The target is a type II toxin-antitoxin system RelE/ParE family toxin from Rothia, possibly a single domain of it: MLIEYLNEELRLLAEDSSYKPKRFHPNLVRAYRKKLDIIITAPNEQSLRSFKSLRLEKLQGDRDGQYSIRLDSQFRLILRFKRVEPHKVAVLIEIVDYH

The starting binder is a nanobody, numbered sequentially along its chain: DVQLVESGGGLVQPGGSLRLSCAYSGSNFILLDVDWYRQAPGKERELVAGIEISRIVNADSTNYADSVKGRFTISRDSAKNTVYLQMNSLKPEDTAVYYCNAEVATPEGEFNYWGQGTQVTVSS

This is the structural model for those sequences.
Amino acid sequence: MLIEYLNEELRLLAEDSSYKPKRFHPNLVRAYRKKLDIIITAPNEQSLRSFKSLRLEKLQGDRDGQYSIRLDSQFRLILRFKRVEPHKVAVLIEIVDYH
Amino acid sequence: DVQLVESGGGLVQPGGSLRLSCAYSGSNFILLDVDWYRQAPGKERELVAGIEISRIVNADSTNYADSVKGRFTISRDSAKNTVYLQMNSLKPEDTAVYYCNAEVATPEGEFNYWGQGTQVTVSS
Repeated sequence: MLIEYLNEELRLLAEDSSYKPKRFHPNLVRAYRKKLDIIITAPNEQSLRSFKSLRLEKLQGDRDGQYSIRLDSQFRLILRFKRVEPHKVAVLIEIVDYH
Repeated sequence: DVQLVESGGGLVQPGGSLRLSCAYSGSNFILLDVDWYRQAPGKERELVAGIEISRIVNADSTNYADSVKGRFTISRDSAKNTVYLQMNSLKPEDTAVYYCNAEVATPEGEFNYWGQGTQVTVSS
């Protein structure tokens, strides 16, 4: 899938090796980049669901239509999916503390 | 399942060179990174060099232990499913069993796989 970022920090974490925010441990940033490699390799959200380590969950309530994937024991990536023909796009929303 | 096979070890004189190969194979996996480790007799296994793949920026990131910087080079040939460790200016203290380790993503999870190792001996 193609990647789209809803905020600049998500793009910098993925694409700029010099961007080192103190609130995220380097191990979290490495995990985020590795999960993005999986997302890029996958053709659609159904393919992502087959990767059990992602813990892909459909969210409800205020986040209806959004999904989460696990980054580590503490953090999750919030995303949604859209189609921009002929591609599927993963839209990255934010990293949240899940505790 | 993922398999790793190291090769290219041997006996070499001080100042010589060797190229180690780590061939990876299997089905239904995504390669995330490959590291070379070494273990000398009576010592702990130590990280030598690593290569981390980024598909986002379409580039590899490399790192090295201080003891090998400028002498060793890690590289990847994706067409051959092989990671290399070029070892130049070899010293007796480089004598060890060298192991490759791969981190992969599979449908069942993320796993690290080890090769069986290849012996490198640097002696006159």

The site is largely helical. The target's Ile38, Thr41 and Phe51 form a mostly nonpolar patch that meets CDR1, while Ala14, Glu15, Leu36, Asp37 and Ile40 receive CDR2. Its Lys34 and Lys35 pair with acidic binder residues, and Lys52 meets the backbone of CDR3. Structures and effects alike are computed, and none has been measured. Each step changes the reference, meaning the best design so far, and is compared with it.

The first step is Ile30→His, and predicted affinity is far lower. In CDR1, Ile30 rests against the target's Ile38, Thr41 and Phe51, whereas the histidine variant cannot be placed on the target with confidence. A polar ring is probably a poor substitute for a branched hydrocarbon on this patch.

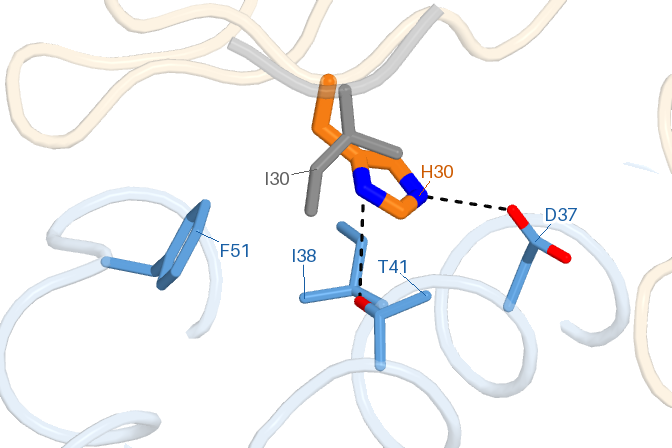
Ile30→His beside the target's Ile38, Thr41 and Phe51, with the old side chain gray, the new one orange and target residues blue. The close-ups each come from a single predicted structure, whose polar contacts are dashed; only those that persist from model to model count as bonds in the text.

With Asp33→Phe, the modelled interaction gets weaker. The aspartate's salt bridge to the target's Lys34 gives way to nonpolar contact, and the binder's Glu103 stops packing against that lysine. A bulky ring may fit awkwardly among these charged side chains.

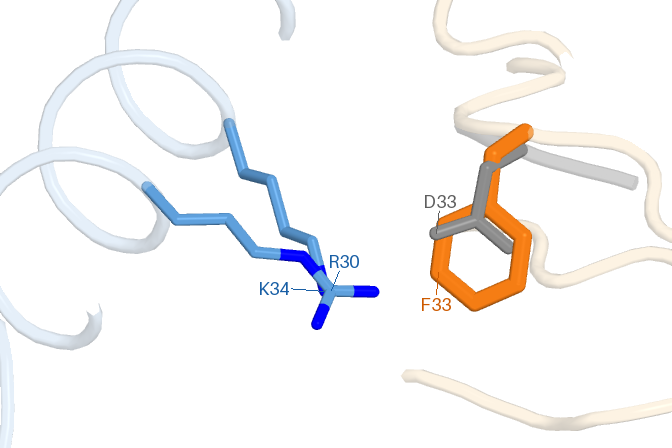
Asp33→Phe with the target's Arg30 and Lys34.

Leu32→Val + Glu52→Gln + Pro107→Ser is predicted to impair binding severely. In the reference, Leu32 leans on the target's Lys34, Glu52 grazes Arg30 and Lys34, and Pro107 makes a main-chain hydrogen bond with Lys52. No reliable complex emerges for the variant, so the cost cannot be divided among the changes.

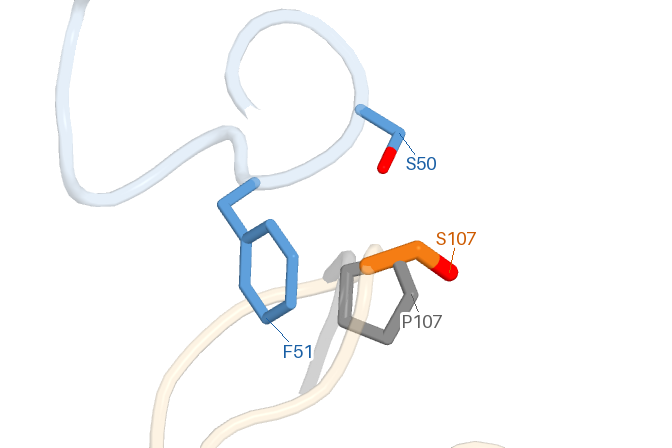
Pro107→Ser near the target's Ser50 and Phe51.

For Ser54→Ala + Arg55→Val + Glu110→Asp, the predicted effect is strongly negative. Residue 54 only brushes the target's Asp37 either way. Valine keeps the backbone hydrogen bond and packing that Arg55 has with Asp37, but loses the salt bridge and the contact with Ile40. Asp110 still pairs with Lys35 and adds a hydrogen bond to Ser53. The missing arginine, which offers both charge and reach, is the likeliest cause.

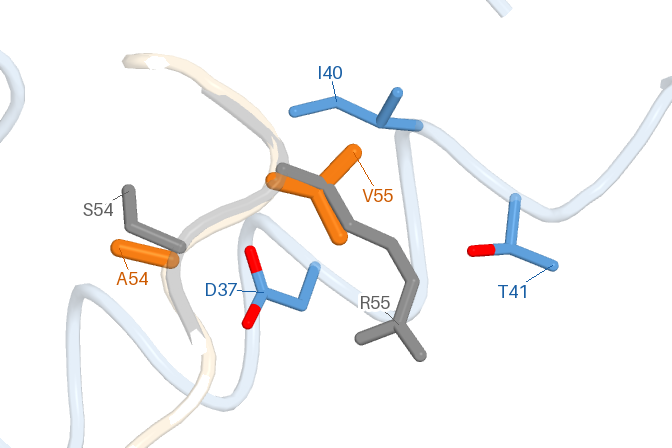
Arg55→Val and Ser54→Ala with the target's Asp37, Ile40 and Thr41.

Glu110→Asp on its own leaves predicted affinity about the same, and the reference stays. The shorter acid retains the salt bridge to the target's Lys35, and its new hydrogen bond to Ser53 brings no evident gain. This points to the CDR2 changes as the source of the previous loss.

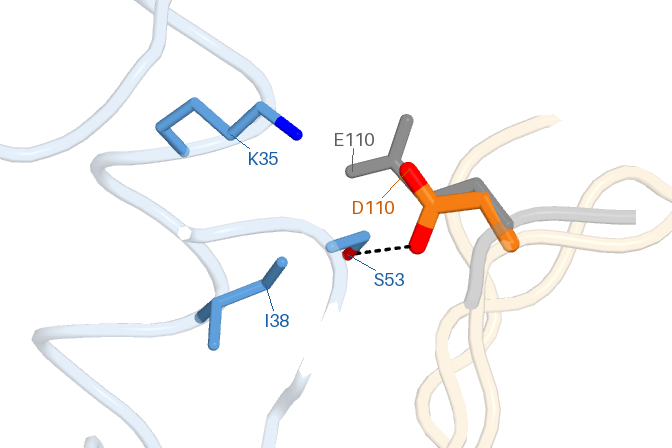
Glu110→Asp with the target's Lys35, Ile38 and Ser53.

The modelled interaction gets much weaker with Glu52→Gln + Pro107→Ala + Glu110→Ser. Gln52 loses its predecessor's light touch on the target's Arg30 and Lys34, and Ser110 gives up the Lys35 salt bridge, merely skimming Ser53. Ala107 preserves the main-chain bond to Lys52. Removing acids from opposite a basic surface is a plausible explanation, though losing proline's rigidity may also matter.

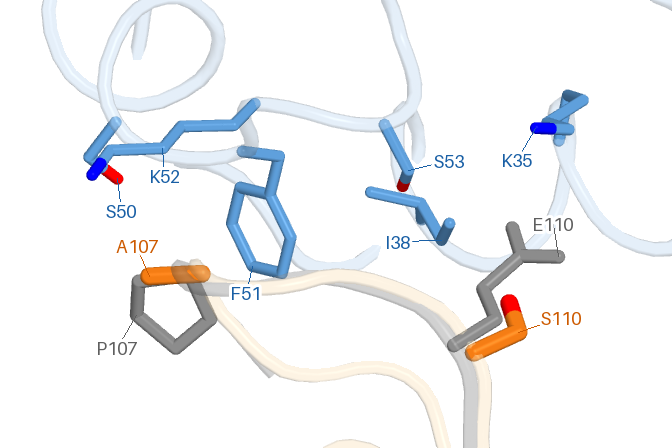
Pro107→Ala and Glu110→Ser with the target's Lys35, Lys52 and Ser53.

Ile30→Phe + Arg55→Phe + Glu103→Ile gives far lower predicted affinity. The variant has no dependable binding mode. It replaces the side chains that form salt bridges with the target's Asp37 and Lys34, and puts a ring on the Ile38 patch. Hydrocarbon cannot supply charge pairing, but any of these changes could be responsible.

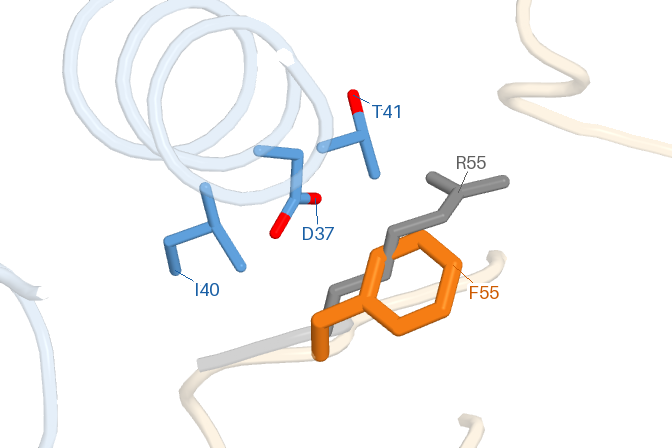
Arg55→Phe with the target's Asp37, Ile40 and Thr41.

After Leu32→Glu + Glu52→Thr + Ile56→Gly, the modelled interaction is much weaker, and the binder's placement is uncertain. Ile56 ordinarily nestles among the target's Ala14, Glu15, Leu36 and Ile40, a space that glycine would leave empty. The other changes put a charge where Leu32 packs on Lys34 and remove an acid near Arg30, so no single cause stands out.

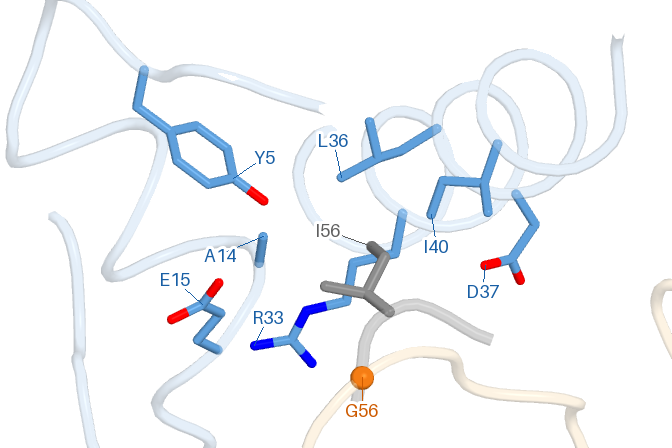
Ile56→Gly with the target's Ala14, Glu15, Leu36 and Ile40.

Leu32→Phe is predicted to improve binding greatly, and the variant becomes the reference. Leucine packs only against the target's Lys34, while phenylalanine also reaches Ile38 and makes a backbone hydrogen bond to Arg30. The broad ring probably covers more of the helix, including the hydrocarbon stem of the lysine. The gain comes even though the binder's Asp33 loses its salt bridge to Lys34 and Glu103 its packing there, so neither contact appears essential.

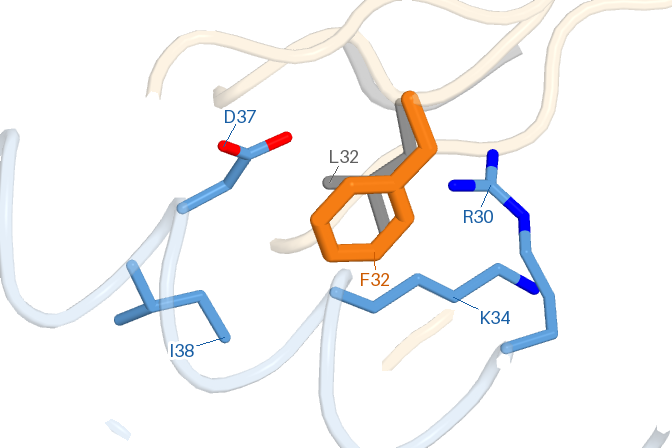
Leu32→Phe with the target's Arg30, Lys34 and Ile38.

The predicted effect of Ile30→Trp + Ser54→Asn + Glu103→Gln is strongly negative. Tryptophan hydrogen-bonds to the target's Thr41 and still touches Phe51, but leaves Ile38. Asn54 makes only glancing contacts, and Gln103 reduces a salt bridge with Lys34 to a hydrogen bond. The binder's Asp33 regains Lys34, while Ala105 parts from Phe51 and Glu52 from Arg30. Poorer nonpolar fit and the lost charge may both contribute.

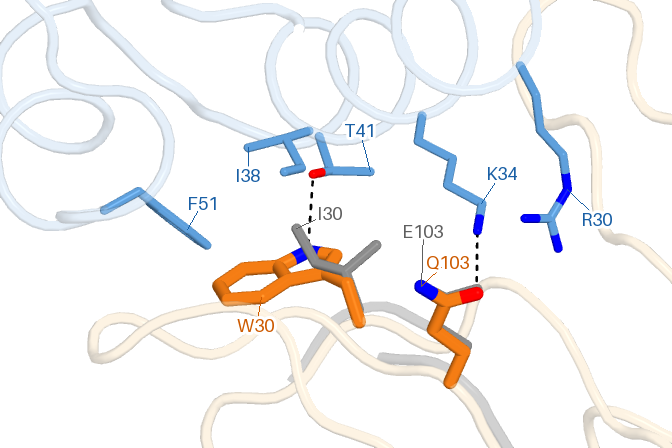
Ile30→Trp and Glu103→Gln with the target's Lys34, Ile38, Thr41 and Phe51.

Ile30→Ala + Phe32→Asn + Glu103→Tyr lowers predicted affinity sharply. No trustworthy arrangement of the complex is found. Both CDR1 side chains that cover the target's Ile38 shrink, one also turning polar, and the acid facing Lys34 disappears. Together these changes probably strip away too much of the interface.

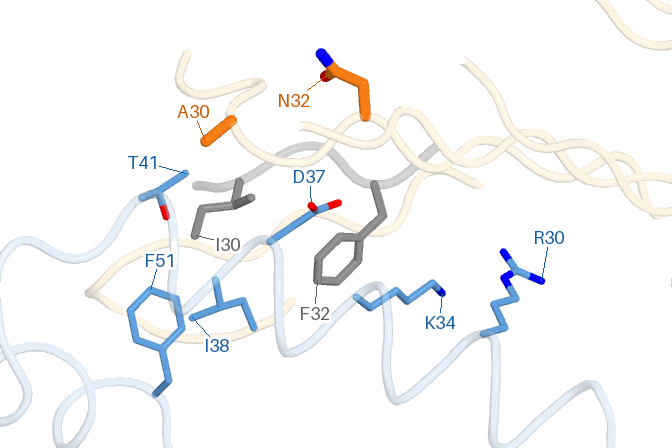
Phe32→Asn and Ile30→Ala with the target's Lys34, Ile38, Thr41 and Phe51.

Val57→Thr has no appreciable predicted effect and is not carried forward. Threonine has nearly the shape of valine and lies against the target's Glu15 just as valine does. This position seems to tolerate a hydroxyl without profiting from it.

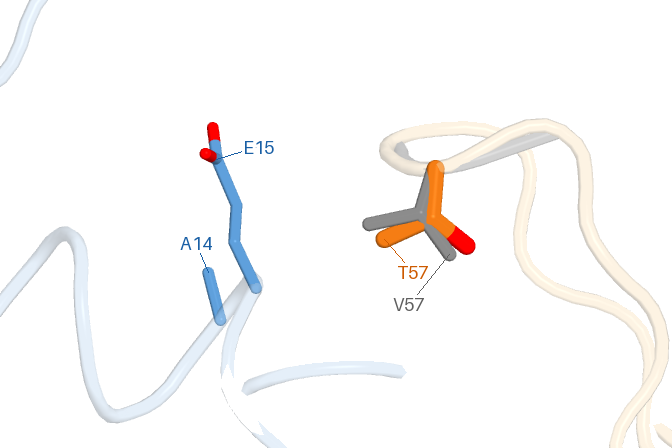
Val57→Thr with the target's Ala14 and Glu15.

With Asp33→Gly + Ile56→Val + Val104→Ala, the modelled interaction gets stronger, and all three changes enter the reference. Val56 keeps isoleucine's contacts with the target's Ala14, Glu15, Leu36 and Ile40 and adds a backbone hydrogen bond to Asp37. Gly33 surrenders the salt bridge that Asp33 has by now formed with Arg30, but Glu103 takes up that arginine, and Glu52 trades packing on it for a salt bridge. Residue 104 has no lasting target contact before or after. Smaller side chains may let the loops settle more closely, although no change can be credited individually.

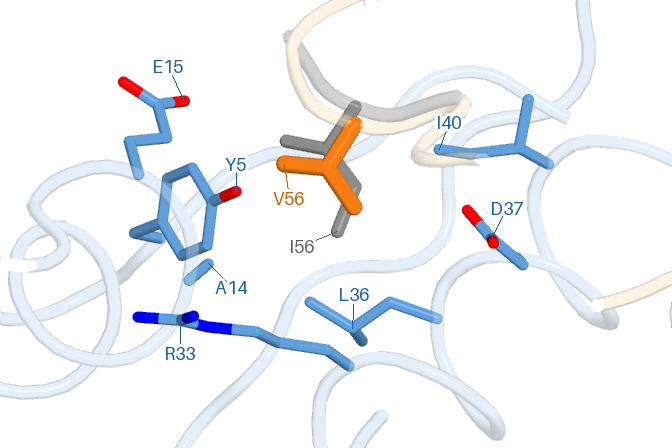
Ile56→Val with the target's Ala14, Glu15, Leu36, Asp37 and Ile40.

Val56→Tyr + Pro107→Met + Glu110→Tyr is predicted to impair binding heavily, and the modelled placement becomes unreliable. Tyrosine may be too large for the space beside the target's Leu36 and Ile40. The variant also loses the proline next to Lys52 and the acid that now pairs with Lys34 and Lys35, so crowding is only one candidate.

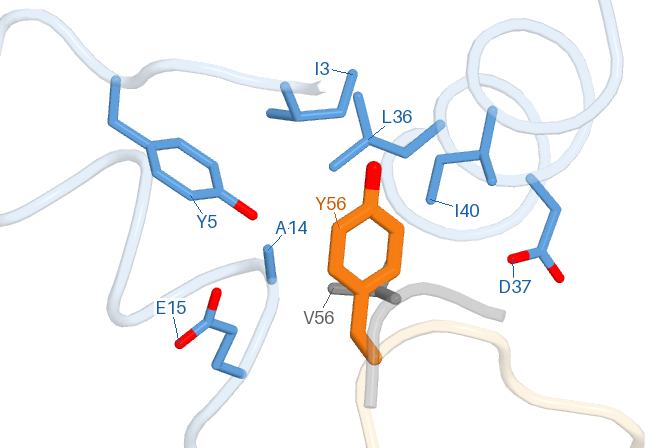
Val56→Tyr, laid onto the earlier design's pose, with the target's Ala14, Glu15, Leu36 and Ile40.

Predicted affinity is lower for Ile30→Trp + Phe32→Trp + Pro107→Phe. Trp30 again gains a hydrogen bond to the target's Thr41 and loses Ile38, and the binder's Ala105 again leaves Phe51. Trp32 adds contact with Asp37 and a hydrogen bond to the Lys34 backbone. Phe107 keeps the main-chain bond to Lys52 and spreads onto Ser50 and Phe51, while the binder's Glu108 packs on Lys52. The added contacts do not pay off, perhaps because the large rings disturb the fit around Ile38 and Phe51.

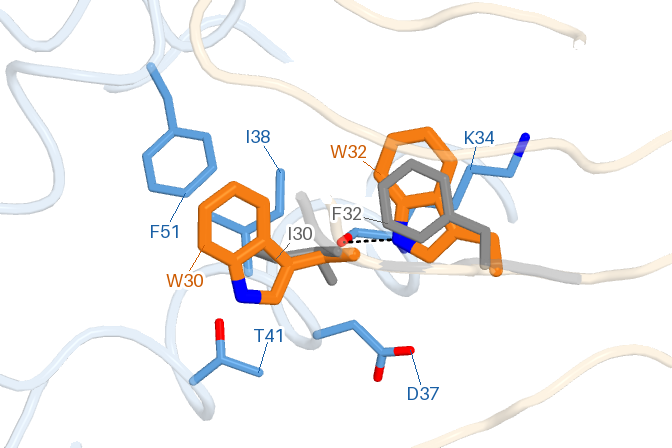
Phe32→Trp and Ile30→Trp with the target's Lys34, Ile38, Thr41 and Phe51.

Phe32→Asn + Glu103→Ser + Ala105→Asp makes the modelled interaction much weaker. Asn32 no longer holds the target's Lys34 and Ile38, and Ser103 loses the salt bridges to Arg30 and Lys34. Asp105 sets a charge against Ile38 and drops Phe51. The disruption spreads, as the binder's Glu52, Arg55 and Glu110 release Arg30, Ile40 and Lys35 respectively, which suggests that the whole interface loosens.

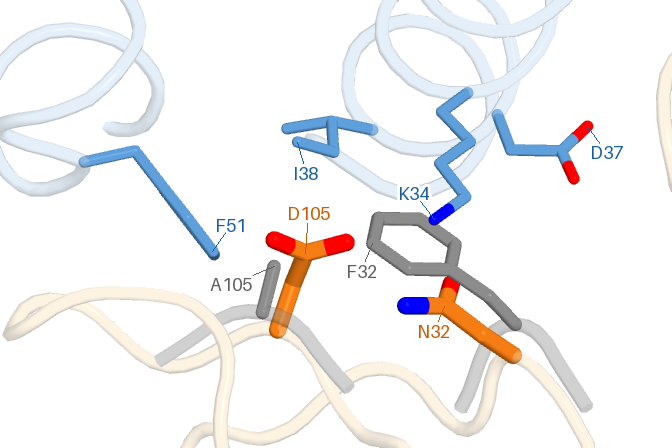
Ala105→Asp and Phe32→Asn with the target's Lys34, Ile38 and Phe51.

Taken alone, Phe32→Trp leaves the modelled interaction essentially unchanged, so phenylalanine stays. The indole keeps the packing on the target's Lys34 and Ile38, extends to Asp37 and hydrogen-bonds to the Lys34 backbone. Either ring seems to cover the surface that matters. The earlier loss with three aromatic changes therefore probably involves position 30, position 107 or their combination with Trp32.

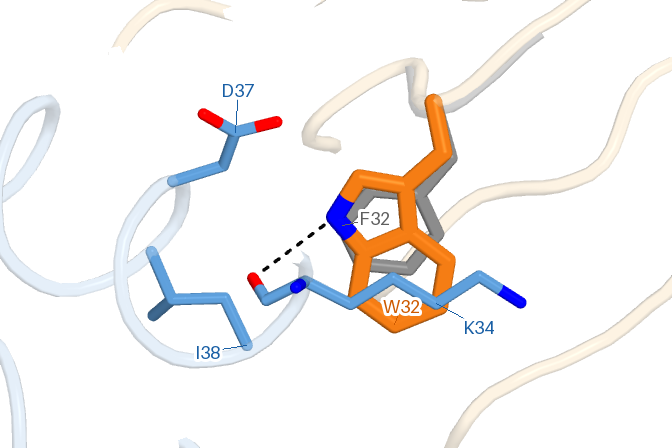
Phe32→Trp with the target's Lys34, Asp37 and Ile38.

For Ser54→Asp, the predicted effect is negative. Serine sits lightly beside the target's Asp37, and aspartate brings a second negative charge close to it. Repulsion is the likely reason, showing how a position with little contact can still constrain the design.

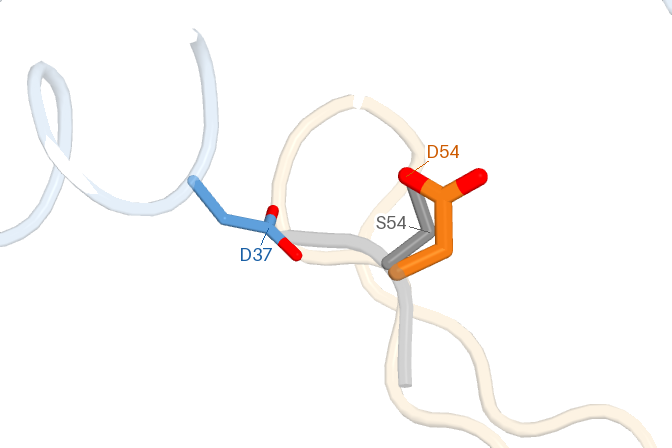
Ser54→Asp with the target's Asp37.

The best design overall carries Leu32→Phe + Asp33→Gly + Ile56→Val + Val104→Ala. Its interface is modelled with confidence, and its predicted affinity is far higher than at the start. Its sequence is: DVQLVESGGGLVQPGGSLRLSCAYSGSNFILFGVDWYRQAPGKERELVAGIEISRVVNADSTNYADSVKGRFTISRDSAKNTVYLQMNSLKPEDTAVYYCNAEAATPEGEFNYWGQGTQVTVSS

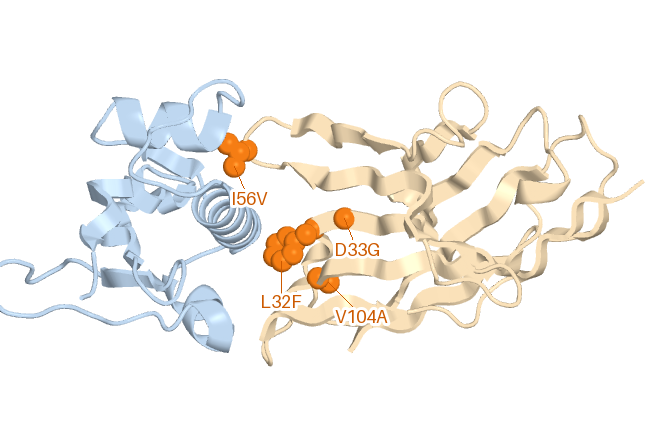
The final complex, with the target pale blue, the binder pale orange and the side chains that differ from the start as orange spheres.

Against this target, the predictions favor well-fitted nonpolar side chains surrounded by complementary charges. The clearest gain is an aromatic ring at binder position 32, phenylalanine or equally tryptophan, lying across the target's Lys34 and Ile38. Ile30 and Ala105 complete the cover of Ile38 and Phe51, and a branched aliphatic residue at 56 suits the space beside Leu36 and Ile40. Arg55 answers the target's Asp37, acids at 52, 103, 108 and 110 meet Arg30, Lys34, Lys35 and Lys52, and Pro107 bonds to the Lys52 backbone. Much of the support for these positions comes from combined changes, so their individual weights are uncertain. Position 57 accepts threonine, 110 accepts aspartate, and 33 can do without a side chain.

The predictions argue against histidine at 30, phenylalanine at 33 and an acid at 54. More tentatively, they disfavor other rings at 30, small or polar residues at 32, glycine or tyrosine at 56, a charge at 105, and the loss of charge at 55, 103 or 110.